# Side-chain substitutions in a minibinder against mycothiol acetyltransferase

The target was mycothiol acetyltransferase from Micrococcales, possibly a single domain of the enzyme. Its site combined basic side chains, several strands, and a loop rich in nonpolar residues.

Target sequence: MRTATVADLAAVERVEQAAERSVQIESVRAAILDPGRTVVVAVVDGEVVGWAKTHLYPDADGPAPAGHYLGGVTVAPEHRRQGVGAALTEARLAWLAPRTAAVHYLVNAANTASIELHRRWGFREVARASSFHRVPFAGGVGLLMTADLRPGVSVS

Starting minibinder, 70 residues: SILDKMDLKNFEGEVEKLMNKLAKEMSGPELKKFLEQLLKQLAEKTDMSNDNYEDMKAFYMKKYKDKFSR

This is the structural model for those sequences.
Amino acid sequence: MRTATVADLAAVERVEQAAERSVQIESVRAAILDPGRTVVVAVVDGEVVGWAKTHLYPDADGPAPAGHYLGGVTVAPEHRRQGVGAALTEARLAWLAPRTAAVHYLVNAANTASIELHRRWGFREVARASSFHRVPFAGGVGLLMTADLRPGVSVS
Amino acid sequence: SILDKMDLKNFEGEVEKLMNKLAKEMSGPELKKFLEQLLKQLAEKTDMSNDNYEDMKAFYMKKYKDKFSR
């Protein structure tokens, strides 16, 4: 795991294409250059095989607090189920820990696998709504999860 | 972009209106491609988690499956 640089943009696009997604390259560039955000890459045998980012909302939006959020994670299909996604999440949390007391995560309330997985890092449900920061959810119910990053407070 | 004109708090309702309109103007394959691009743009604009994006994609691809087969 390492912090992304602008030299990684072509590799990020390649990973997105392999995962049958697309990305606005300027959005990723902006995230890489923003001191309030991190973009991390997973490298296996000299190749980028996954990437992830954080997002920072400067203002609250109803029940959704201002602050740091886990953003998108993409892992190339052939490298899935090998701990790459977890390692990307742990790298983002390690970057956030000295910078903020809390981190947030938005997930569909029906996605029990993701909800259970994120409890591993101390995420707990704090609200339900049809949207948070204008992020919608399939079926109309989203979950705001929050993890406390202060030392000695987190419980798995 | 079309997302700037949508009420994202009622995204499902906005998509339903749009799909019903466009189904009269596009082939099934064209409609599927349009929706795929719309969902990709939404995920990017809202910086949504990968898990949420996959849930959205699965939901809408299933919901409009019959329209895509035309």
């Amino acid at each position: 795991m390492r912090t992304a640089t602008v030299a990684d943009l072509a590799a990020v696009e390649r990973v997105e294409q392999a995962a049958e997604r697309s990305v606005q390259i300027e959005s990723v560039r902006a995230a890489i250059l923003d001191p309030g955000r991190t973009v991390v890459v997973a490298v296996v045998d000299g190749e980028v095989v996954g990437w992830a980012k954080t997002h920072l909302y400067p203002d609250a939006d109803g029940p959704a607090p201002a602050g740091h959020y886990l953003g998108g994670v993409t892992v190339a299909p052939e490298h899935r189920r090998q701990g790459v996604g977890a390692a990307l999440t742990e790298a983002r949390l390690a970057w956030l820990a000295p910078r903020t007391a809390a981190v947030h995560y938005l997930v569909n309330a029906a996605n029990t696998a993701s909800i259970e997985l994120h409890r591993r890092w101390g995420f707990r449900e704090v609200a339900r709504a049809s949207s948070f920061h204008r992020v919608p959810f399939a079926g109309g119910v989203g979950l705001l999860m929050t993890a406390d990053l202060r030392p000695g407070v987190s419980v798995s | 972009s079309i997302l700037d004109k949508m009420d994202l708090k009622n995204f499902e309702g906005e998509v339903e209106k749009l799909m019903n309109k466009l189904a009269k103007e596009m082939s099934g394959p064209e409609l599927k491609k349009f929706l795929e691009q719309l969902l990709k743009q939404l995920a990017e604009k809202t910086d949504m988690s990968n898990d949420n994006y996959e849930d959205m994609k699965a939901f809408y691809m299933k919901k409009y499956k019959d329209k895509f087969s035309r």

All structures and binding outcomes described here were computed, not measured. Each mutant was made from, and compared with, the best design up to that point, called the working design.

## The basic patch and the nonpolar loop

The first mutant was Asp47Glu/Glu54Asp. Asp47, in a binder loop, had formed salt bridges with target Arg37 and Lys53 and a hydrogen bond with His55, while Glu54 in helix 3 had only grazed target Arg21. The predicted affinity conferred by the pair exceeded that of the starting design. Glu47 kept the salt bridges without the hydrogen bond, and Asp54 gained a salt bridge to Arg21. That pairing may explain the gain, although the substitutions were not separated. Both were carried forward.

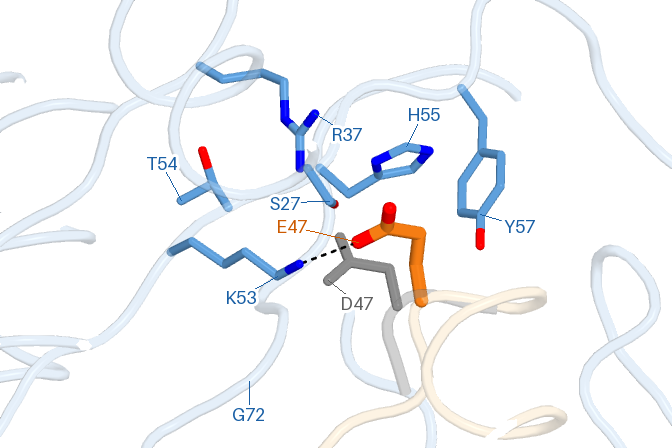
Asp47Glu beside target Arg37, Lys53 and His55, with the old side chain gray, the new one orange and target residues blue. Here and below, any dashes link polar atoms that lie close in one sampled model; the text goes by what most predictions agree on, which may be fewer bonds.

Phe11Arg replaced a ring in binder helix 1 that had rested on target Pro136. In simulations of the complex, this mutant was predicted to bind far less favorably than the working design. Arg11 still reached Pro136, and binder Glu12 gained a hydrogen bond to the backbone of target Gly139. A flexible, charged side chain was probably a poor substitute for an aromatic face against proline.

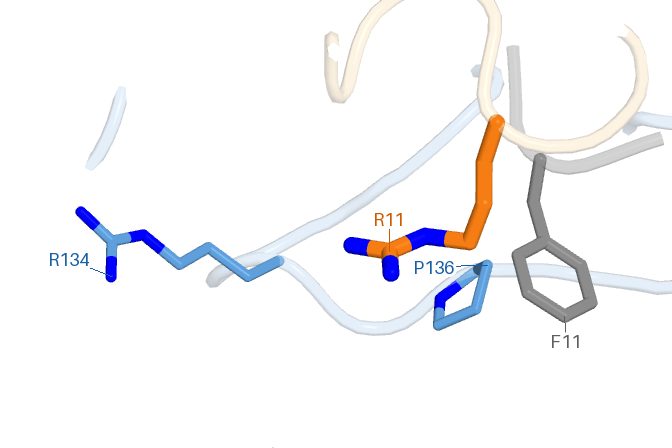
Phe11Arg with target Arg134 and Pro136.

Asp54Lys/Asp55Thr altered helix 3, where Asp54 had paired with target Arg21 and Asp55 had contacted target Asn108 and hydrogen-bonded to Asn111. With both introduced, the computed affinity fell. Lys54 found no steady partner and Thr55 kept only Asn108, although binder Lys9 gained a salt bridge to target Asp61. Reversing the charge near Arg21 was a plausible cause, as was losing the bond to Asn111.

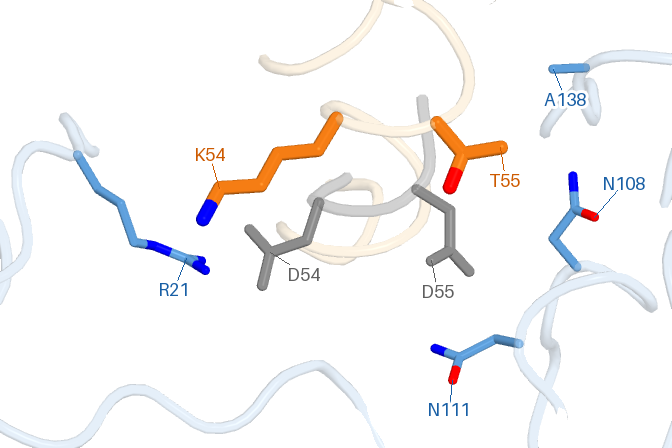
Asp54Lys/Asp55Thr with target Arg21, Asn108 and Asn111.

Phe59Asn removed a helix 3 ring that had covered target Ala138 and Gly139. The mutant showed reduced predicted binding. Asn59 touched only Ala138, suggesting that a small polar side chain buried this stretch of the loop less well.

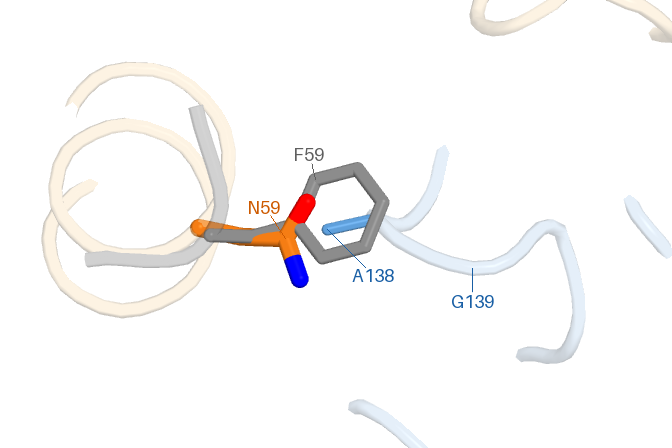
Phe59Asn with target Ala138 and Gly139.

## Around the turn between binder helices 2 and 3

In Leu42Val/Asn50Pro/Asn52His, the original Leu42 had leaned on target Pro136. Asn50 had contacted target Arg21 and Val73 and hydrogen-bonded to Thr74, while Asn52 had met target Phe137 and bonded to the Pro136 backbone. Carrying all three, the binder was predicted to be weaker than the working design. Val42 and His52 preserved their contacts, but Pro50 lost the hydrogen bond and only brushed its neighbors. That loosening may have contributed, though no substitution was isolated.

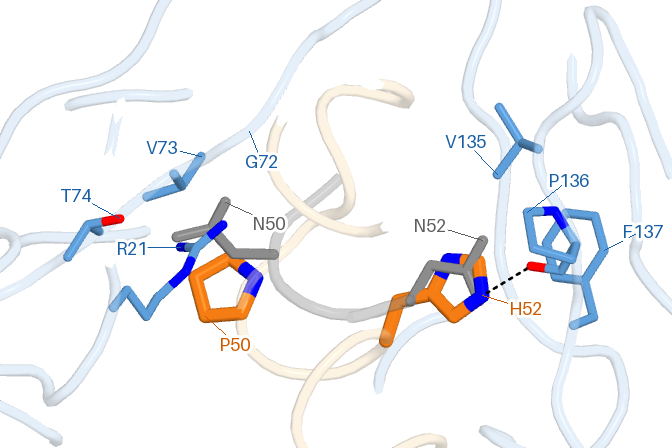
Asn50Pro/Asn52His with target Arg21, Thr74, Pro136 and Phe137.

Leu42Ile/Glu47Arg changed the leucine on target Pro136 and the glutamate bridging target Arg37 and Lys53. The modelled affinity of this mutant trailed that of the working design. Ile42 stayed on Pro136, whereas Arg47 lost the salt bridges and put a positive charge close to Arg37. The charge reversal seemed the likelier cause.

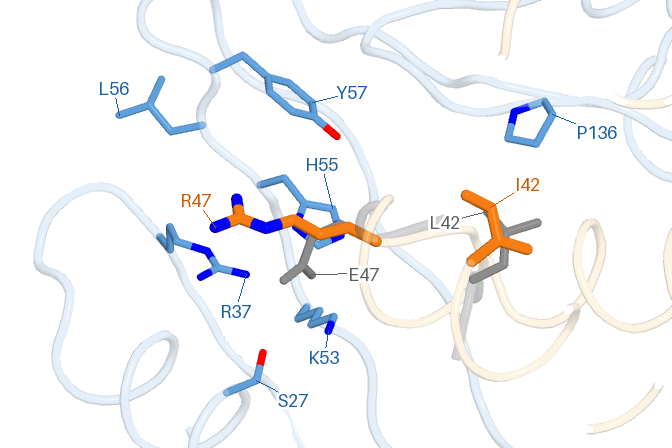
Leu42Ile/Glu47Arg with target Arg37, Lys53, His55 and Pro136.

Thr46Pro/Asp54Lys followed. Thr46 in helix 2 had touched target Val135 and hydrogen-bonded through its backbone to target Tyr57, and Asp54 had paired with target Arg21. In simulations, the mutant was predicted to bind less favorably than the working design. Pro46 lay against target His55, Lys54 had no stable contact, and binder Glu47 lost its salt bridges, while binder Leu3, Asp4 and Lys45 engaged target Arg134. Proline may have distorted the helix end and shifted the binder, compounding the loss at Arg21.

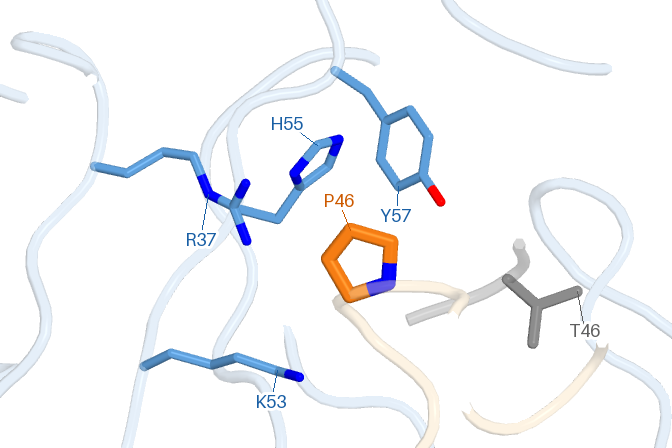
Thr46Pro near target Arg37, Lys53, His55 and Tyr57, with the old binder laid onto the new pose.

Asn50Trp enlarged the helix 3 residue that had touched target Arg21 and Val73 and hydrogen-bonded to Thr74. With tryptophan introduced, predicted affinity fell. Trp50 lay against target Arg21 and Arg80, but the Thr74 bond disappeared, as did the salt bridge from binder Asp54 to Arg21. The indole was probably too bulky to leave that pairing intact.

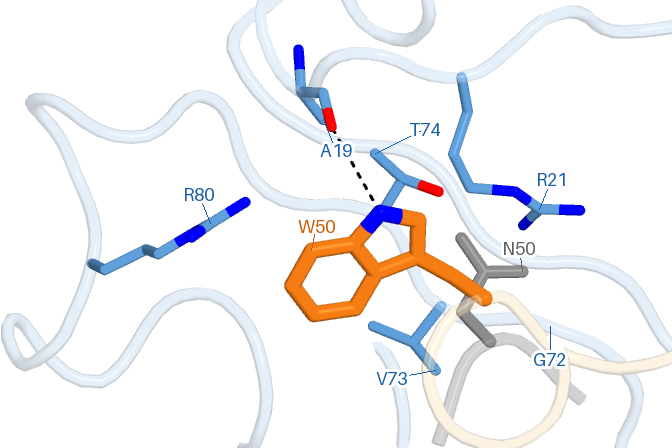
Asn50Trp with target Arg21, Val73, Thr74 and Arg80.

Ser49Arg lengthened a binder loop residue that had only skimmed target Gly71, Gly72, Tyr105 and Leu106. The mutant showed improved predicted binding and became the working design. Arg49 hydrogen-bonded to the backbones of target Leu70, Gly71 and Leu106 and lay along Gly71, Gly72 and Tyr105. Binder Asn52 also exchanged its bond to the target backbone at Pro136 for bonds at Leu106 and Asn108. Arginine apparently filled space that serine had left open, bringing hydrogen-bond donors to the strand carbonyls.

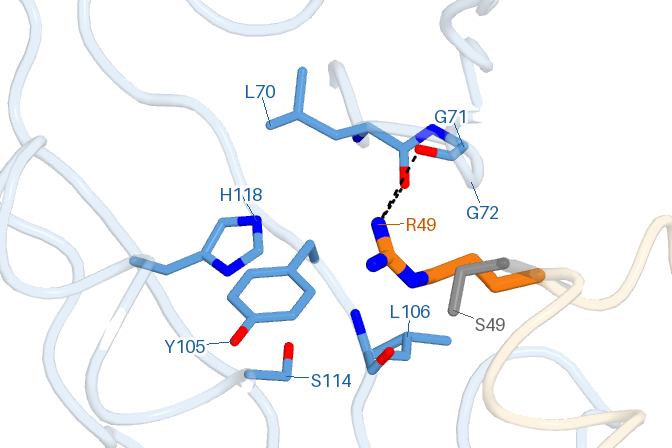
Ser49Arg with target Leu70, Gly71, Gly72, Tyr105 and Leu106.

Glu47Gly removed the side chain that bridged target Arg37 and Lys53 and, by now, hydrogen-bonded to Ser27 and His55. Carrying glycine, the binder was expected to be weaker than the working design. Gly47 made no lasting contact. This supported a role for the acid in the basic patch, although added loop flexibility may also have mattered.

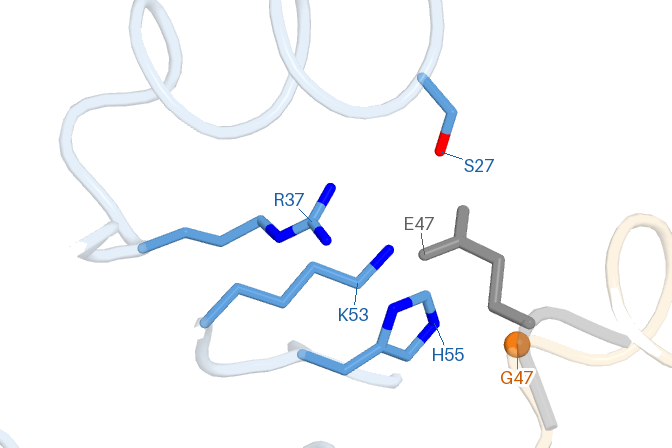
Glu47Gly with target Ser27, Arg37, Lys53 and His55.

Glu47Phe/Asn50Asp/Asp55Gln replaced that same glutamate, along with Asn50, which had bonded to target Thr74 and the Val73 backbone, and Asp55, now only lightly touching target Asn108, Asn111 and Ala138. The computed affinity trailed far behind that of the working design. Phe47 kept only target His55, and Gln55 touched Asn111. Asp50 gained a salt bridge to target Arg21 but sat near the like charge of target Glu16. That repulsion and the lost salt bridges at position 47 may have acted together.

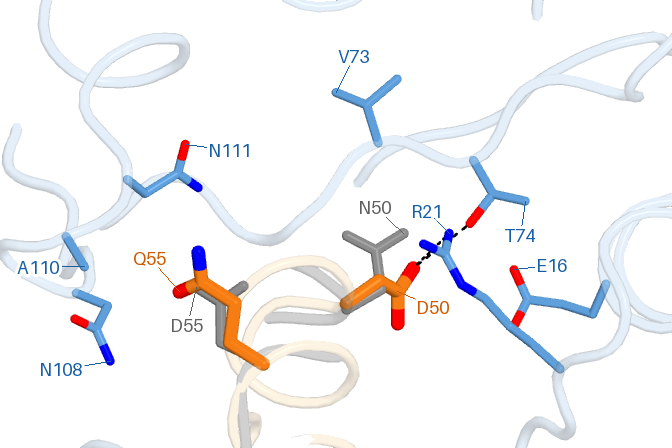
Asn50Asp/Asp55Gln with target Glu16, Arg21, Thr74 and Asn111.

## Binder helices 1 and 3 against the target loops

Phe11Asn put a small amide in place of the ring on target Pro136. In simulations, the mutant was predicted to bind far less favorably than the working design. Asn11 still touched Pro136, but hydrogen bonds from binder Lys9 to target Ser130 and from binder Asn52 to target Asn108 were lost. As with arginine, contact alone seemed insufficient. The phenylalanine probably supplied nonpolar burial and may also have supported the binder's fold.

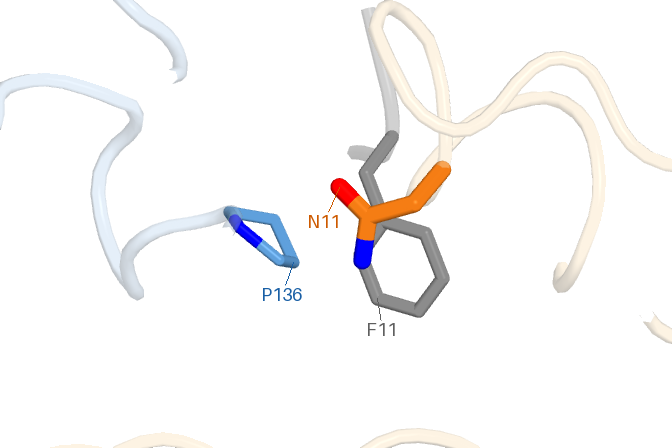
Phe11Asn with target Pro136.

Glu12Asp/Asn50Pro/Asp55Gln came next. Glu12 had grazed target Gly139, Asn50 had hydrogen-bonded to target Val73 and Thr74, and Asp55 had sat loosely by target Asn108, Asn111 and Ala138. With these introduced, predicted affinity rose, and all three were carried forward. Asp12 bonded to the Gly139 backbone, Pro50 rested on target Arg21 and Gly72 without hydrogen bonds, Gln55 met Asn108, and binder Asp51 bonded to Asn111. Proline may have steadied the start of helix 3. However, Pro50 and Gln55 had each appeared in a rejected mutant, so the gain could have reflected Asp12 or the changed context.

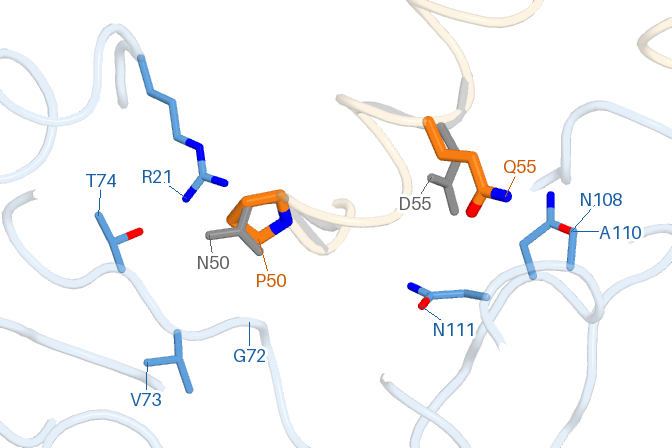
Asn50Pro/Asp55Gln with target Arg21, Gly72, Asn108 and Asn111.

Leu8Tyr/Phe59Lys changed a loop leucine lying against target Arg134 and the ring over target Ala138 and Gly139. The mutant showed sharply reduced predicted binding. Tyr8 reached both Arg134 and Pro136, but Lys59 scarcely met Ala138, and binder Asp12 let go of Gly139. Given the Phe59Asn result, losing the ring probably contributed, though a cost from tyrosine could not be excluded.

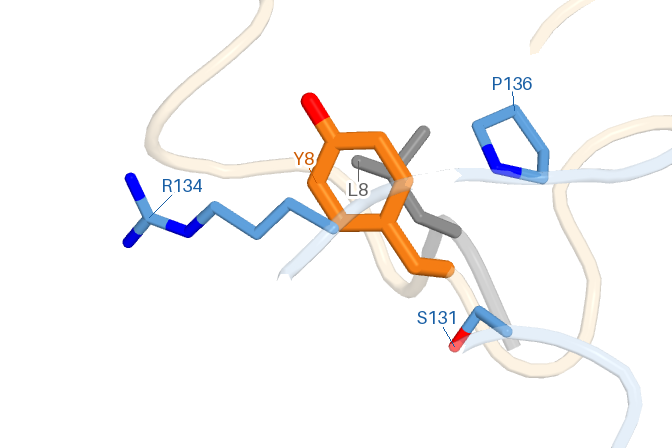
Leu8Tyr with target Ser131, Arg134 and Pro136.

## The surfaces around target Arg37 and Pro136

Glu47Asp/Asn52Leu shortened the acid paired with target Arg37 and Lys53 and replaced an asparagine now in faint contact with target Phe137. Carrying both, the binder was predicted to be weaker than the working design. Asp47 kept the salt bridges and Leu52 settled on Phe137, while binder Arg49 traded hydrogen bonds with target Leu70 and Gly71 for others with Tyr105 and Leu106. These contacts did not clearly explain the decline.

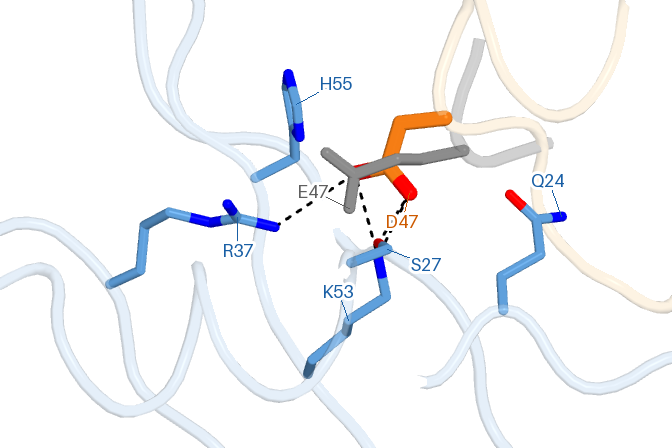
Glu47Asp with target Ser27, Arg37, Lys53 and His55.

Glu44Pro replaced a helix 2 residue that had touched and hydrogen-bonded to target Gln24. The modelled affinity roughly equaled that of the working design, which was retained. Pro44 still touched Gln24. Binder Glu47 lost its salt bridge to target Arg37, while binder Thr46, Met48 and Asn52 gained contacts with target Pro136, so gains may have offset losses.

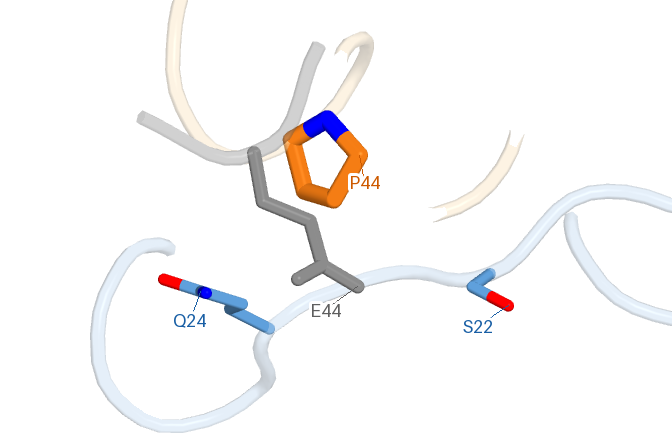
Glu44Pro with target Ser22 and Gln24.

Leu8Gly/Phe11Asn/Leu42Phe altered the leucine against target Arg134 and the phenylalanine and leucine on target Pro136. In simulations, the mutant was predicted to bind far less favorably than the working design. The Gly8 backbone bonded to target Ser131 and Phe42 stayed on Pro136, but Asn11 hardly reached the loop. Phe11Asn alone had caused a large predicted loss and could have accounted for much of this one.

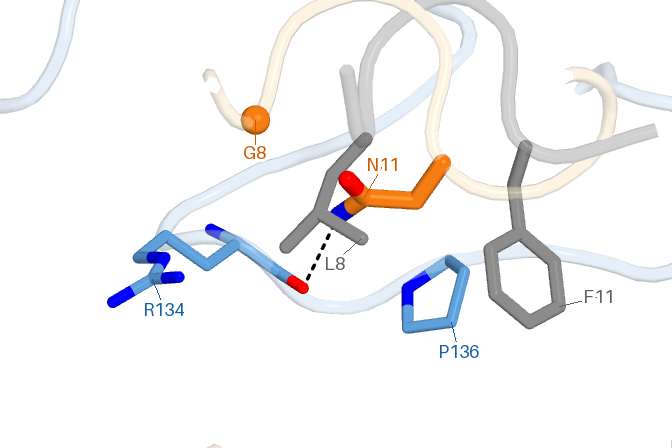
Leu8Gly/Phe11Asn with target Arg134 and Pro136.

Asp4Asn/Glu47Lys/Phe59Leu changed a loop aspartate with no steady target partner, the glutamate bridging target Arg37 and Lys53, and the ring on target Ala138 and Gly139. With these introduced, computed affinity fell steeply. The binder could not be placed reliably on the target, so its new contacts were unknown. Repulsion at Lys47 and reduced coverage by Leu59 were plausible causes, inferred from earlier mutants.

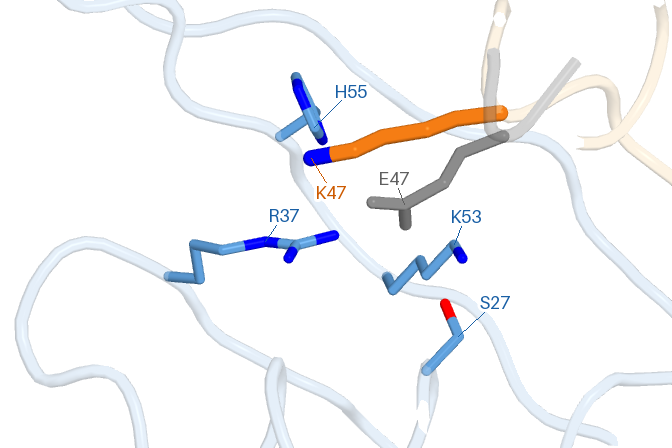
Glu47Lys near target Ser27, Arg37, Lys53 and His55, with the mutant laid onto the earlier design's pose.

## The whole interface

The best design was Glu12Asp/Asp47Glu/Ser49Arg/Asn50Pro/Glu54Asp/Asp55Gln. It was predicted to bind far better than the starting design, with a confidently modelled interface.

Final sequence: SILDKMDLKNFDGEVEKLMNKLAKEMSGPELKKFLEQLLKQLAEKTEMRPDNYDQMKAFYMKKYKDKFSR

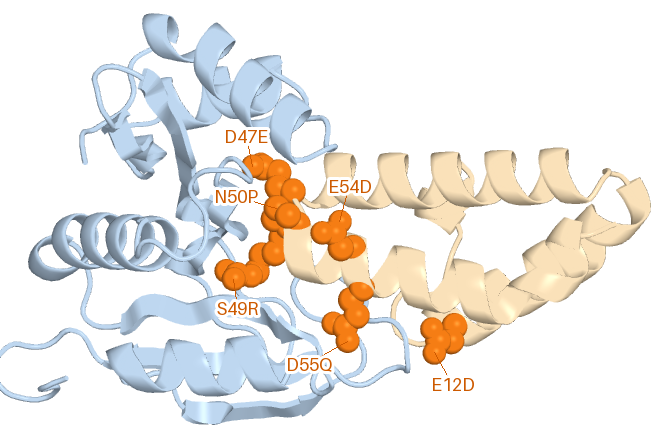
The final complex, with the target pale blue, the binder pale orange and side chains that differ from the start as orange spheres.

The predictions favored a binder that matched each part of the site with different chemistry. The nonpolar loop suited aromatic rings, with binder Phe11 on target Pro136 and binder Phe59 over target Ala138 and Gly139. The basic patch of target Arg37 and Lys53 suited an acid at binder position 47. The strand backbone around target Leu70 and Gly71 suited the reach and hydrogen-bond donors of binder Arg49. Single substitutions supported each of these positions.

Evidence for the remaining changes came only from combinations. These favored binder Asp54 opposite target Arg21, Asp12 beside target Gly139, a compact Pro50 against target Gly72, and Gln55 by target Asn108. Binder position 44 tolerated proline. The predictions argued against polar or charged replacements for either phenylalanine, against removing or reversing the negative charge at position 47, against tryptophan at position 50 and, less directly, against lysine at position 54.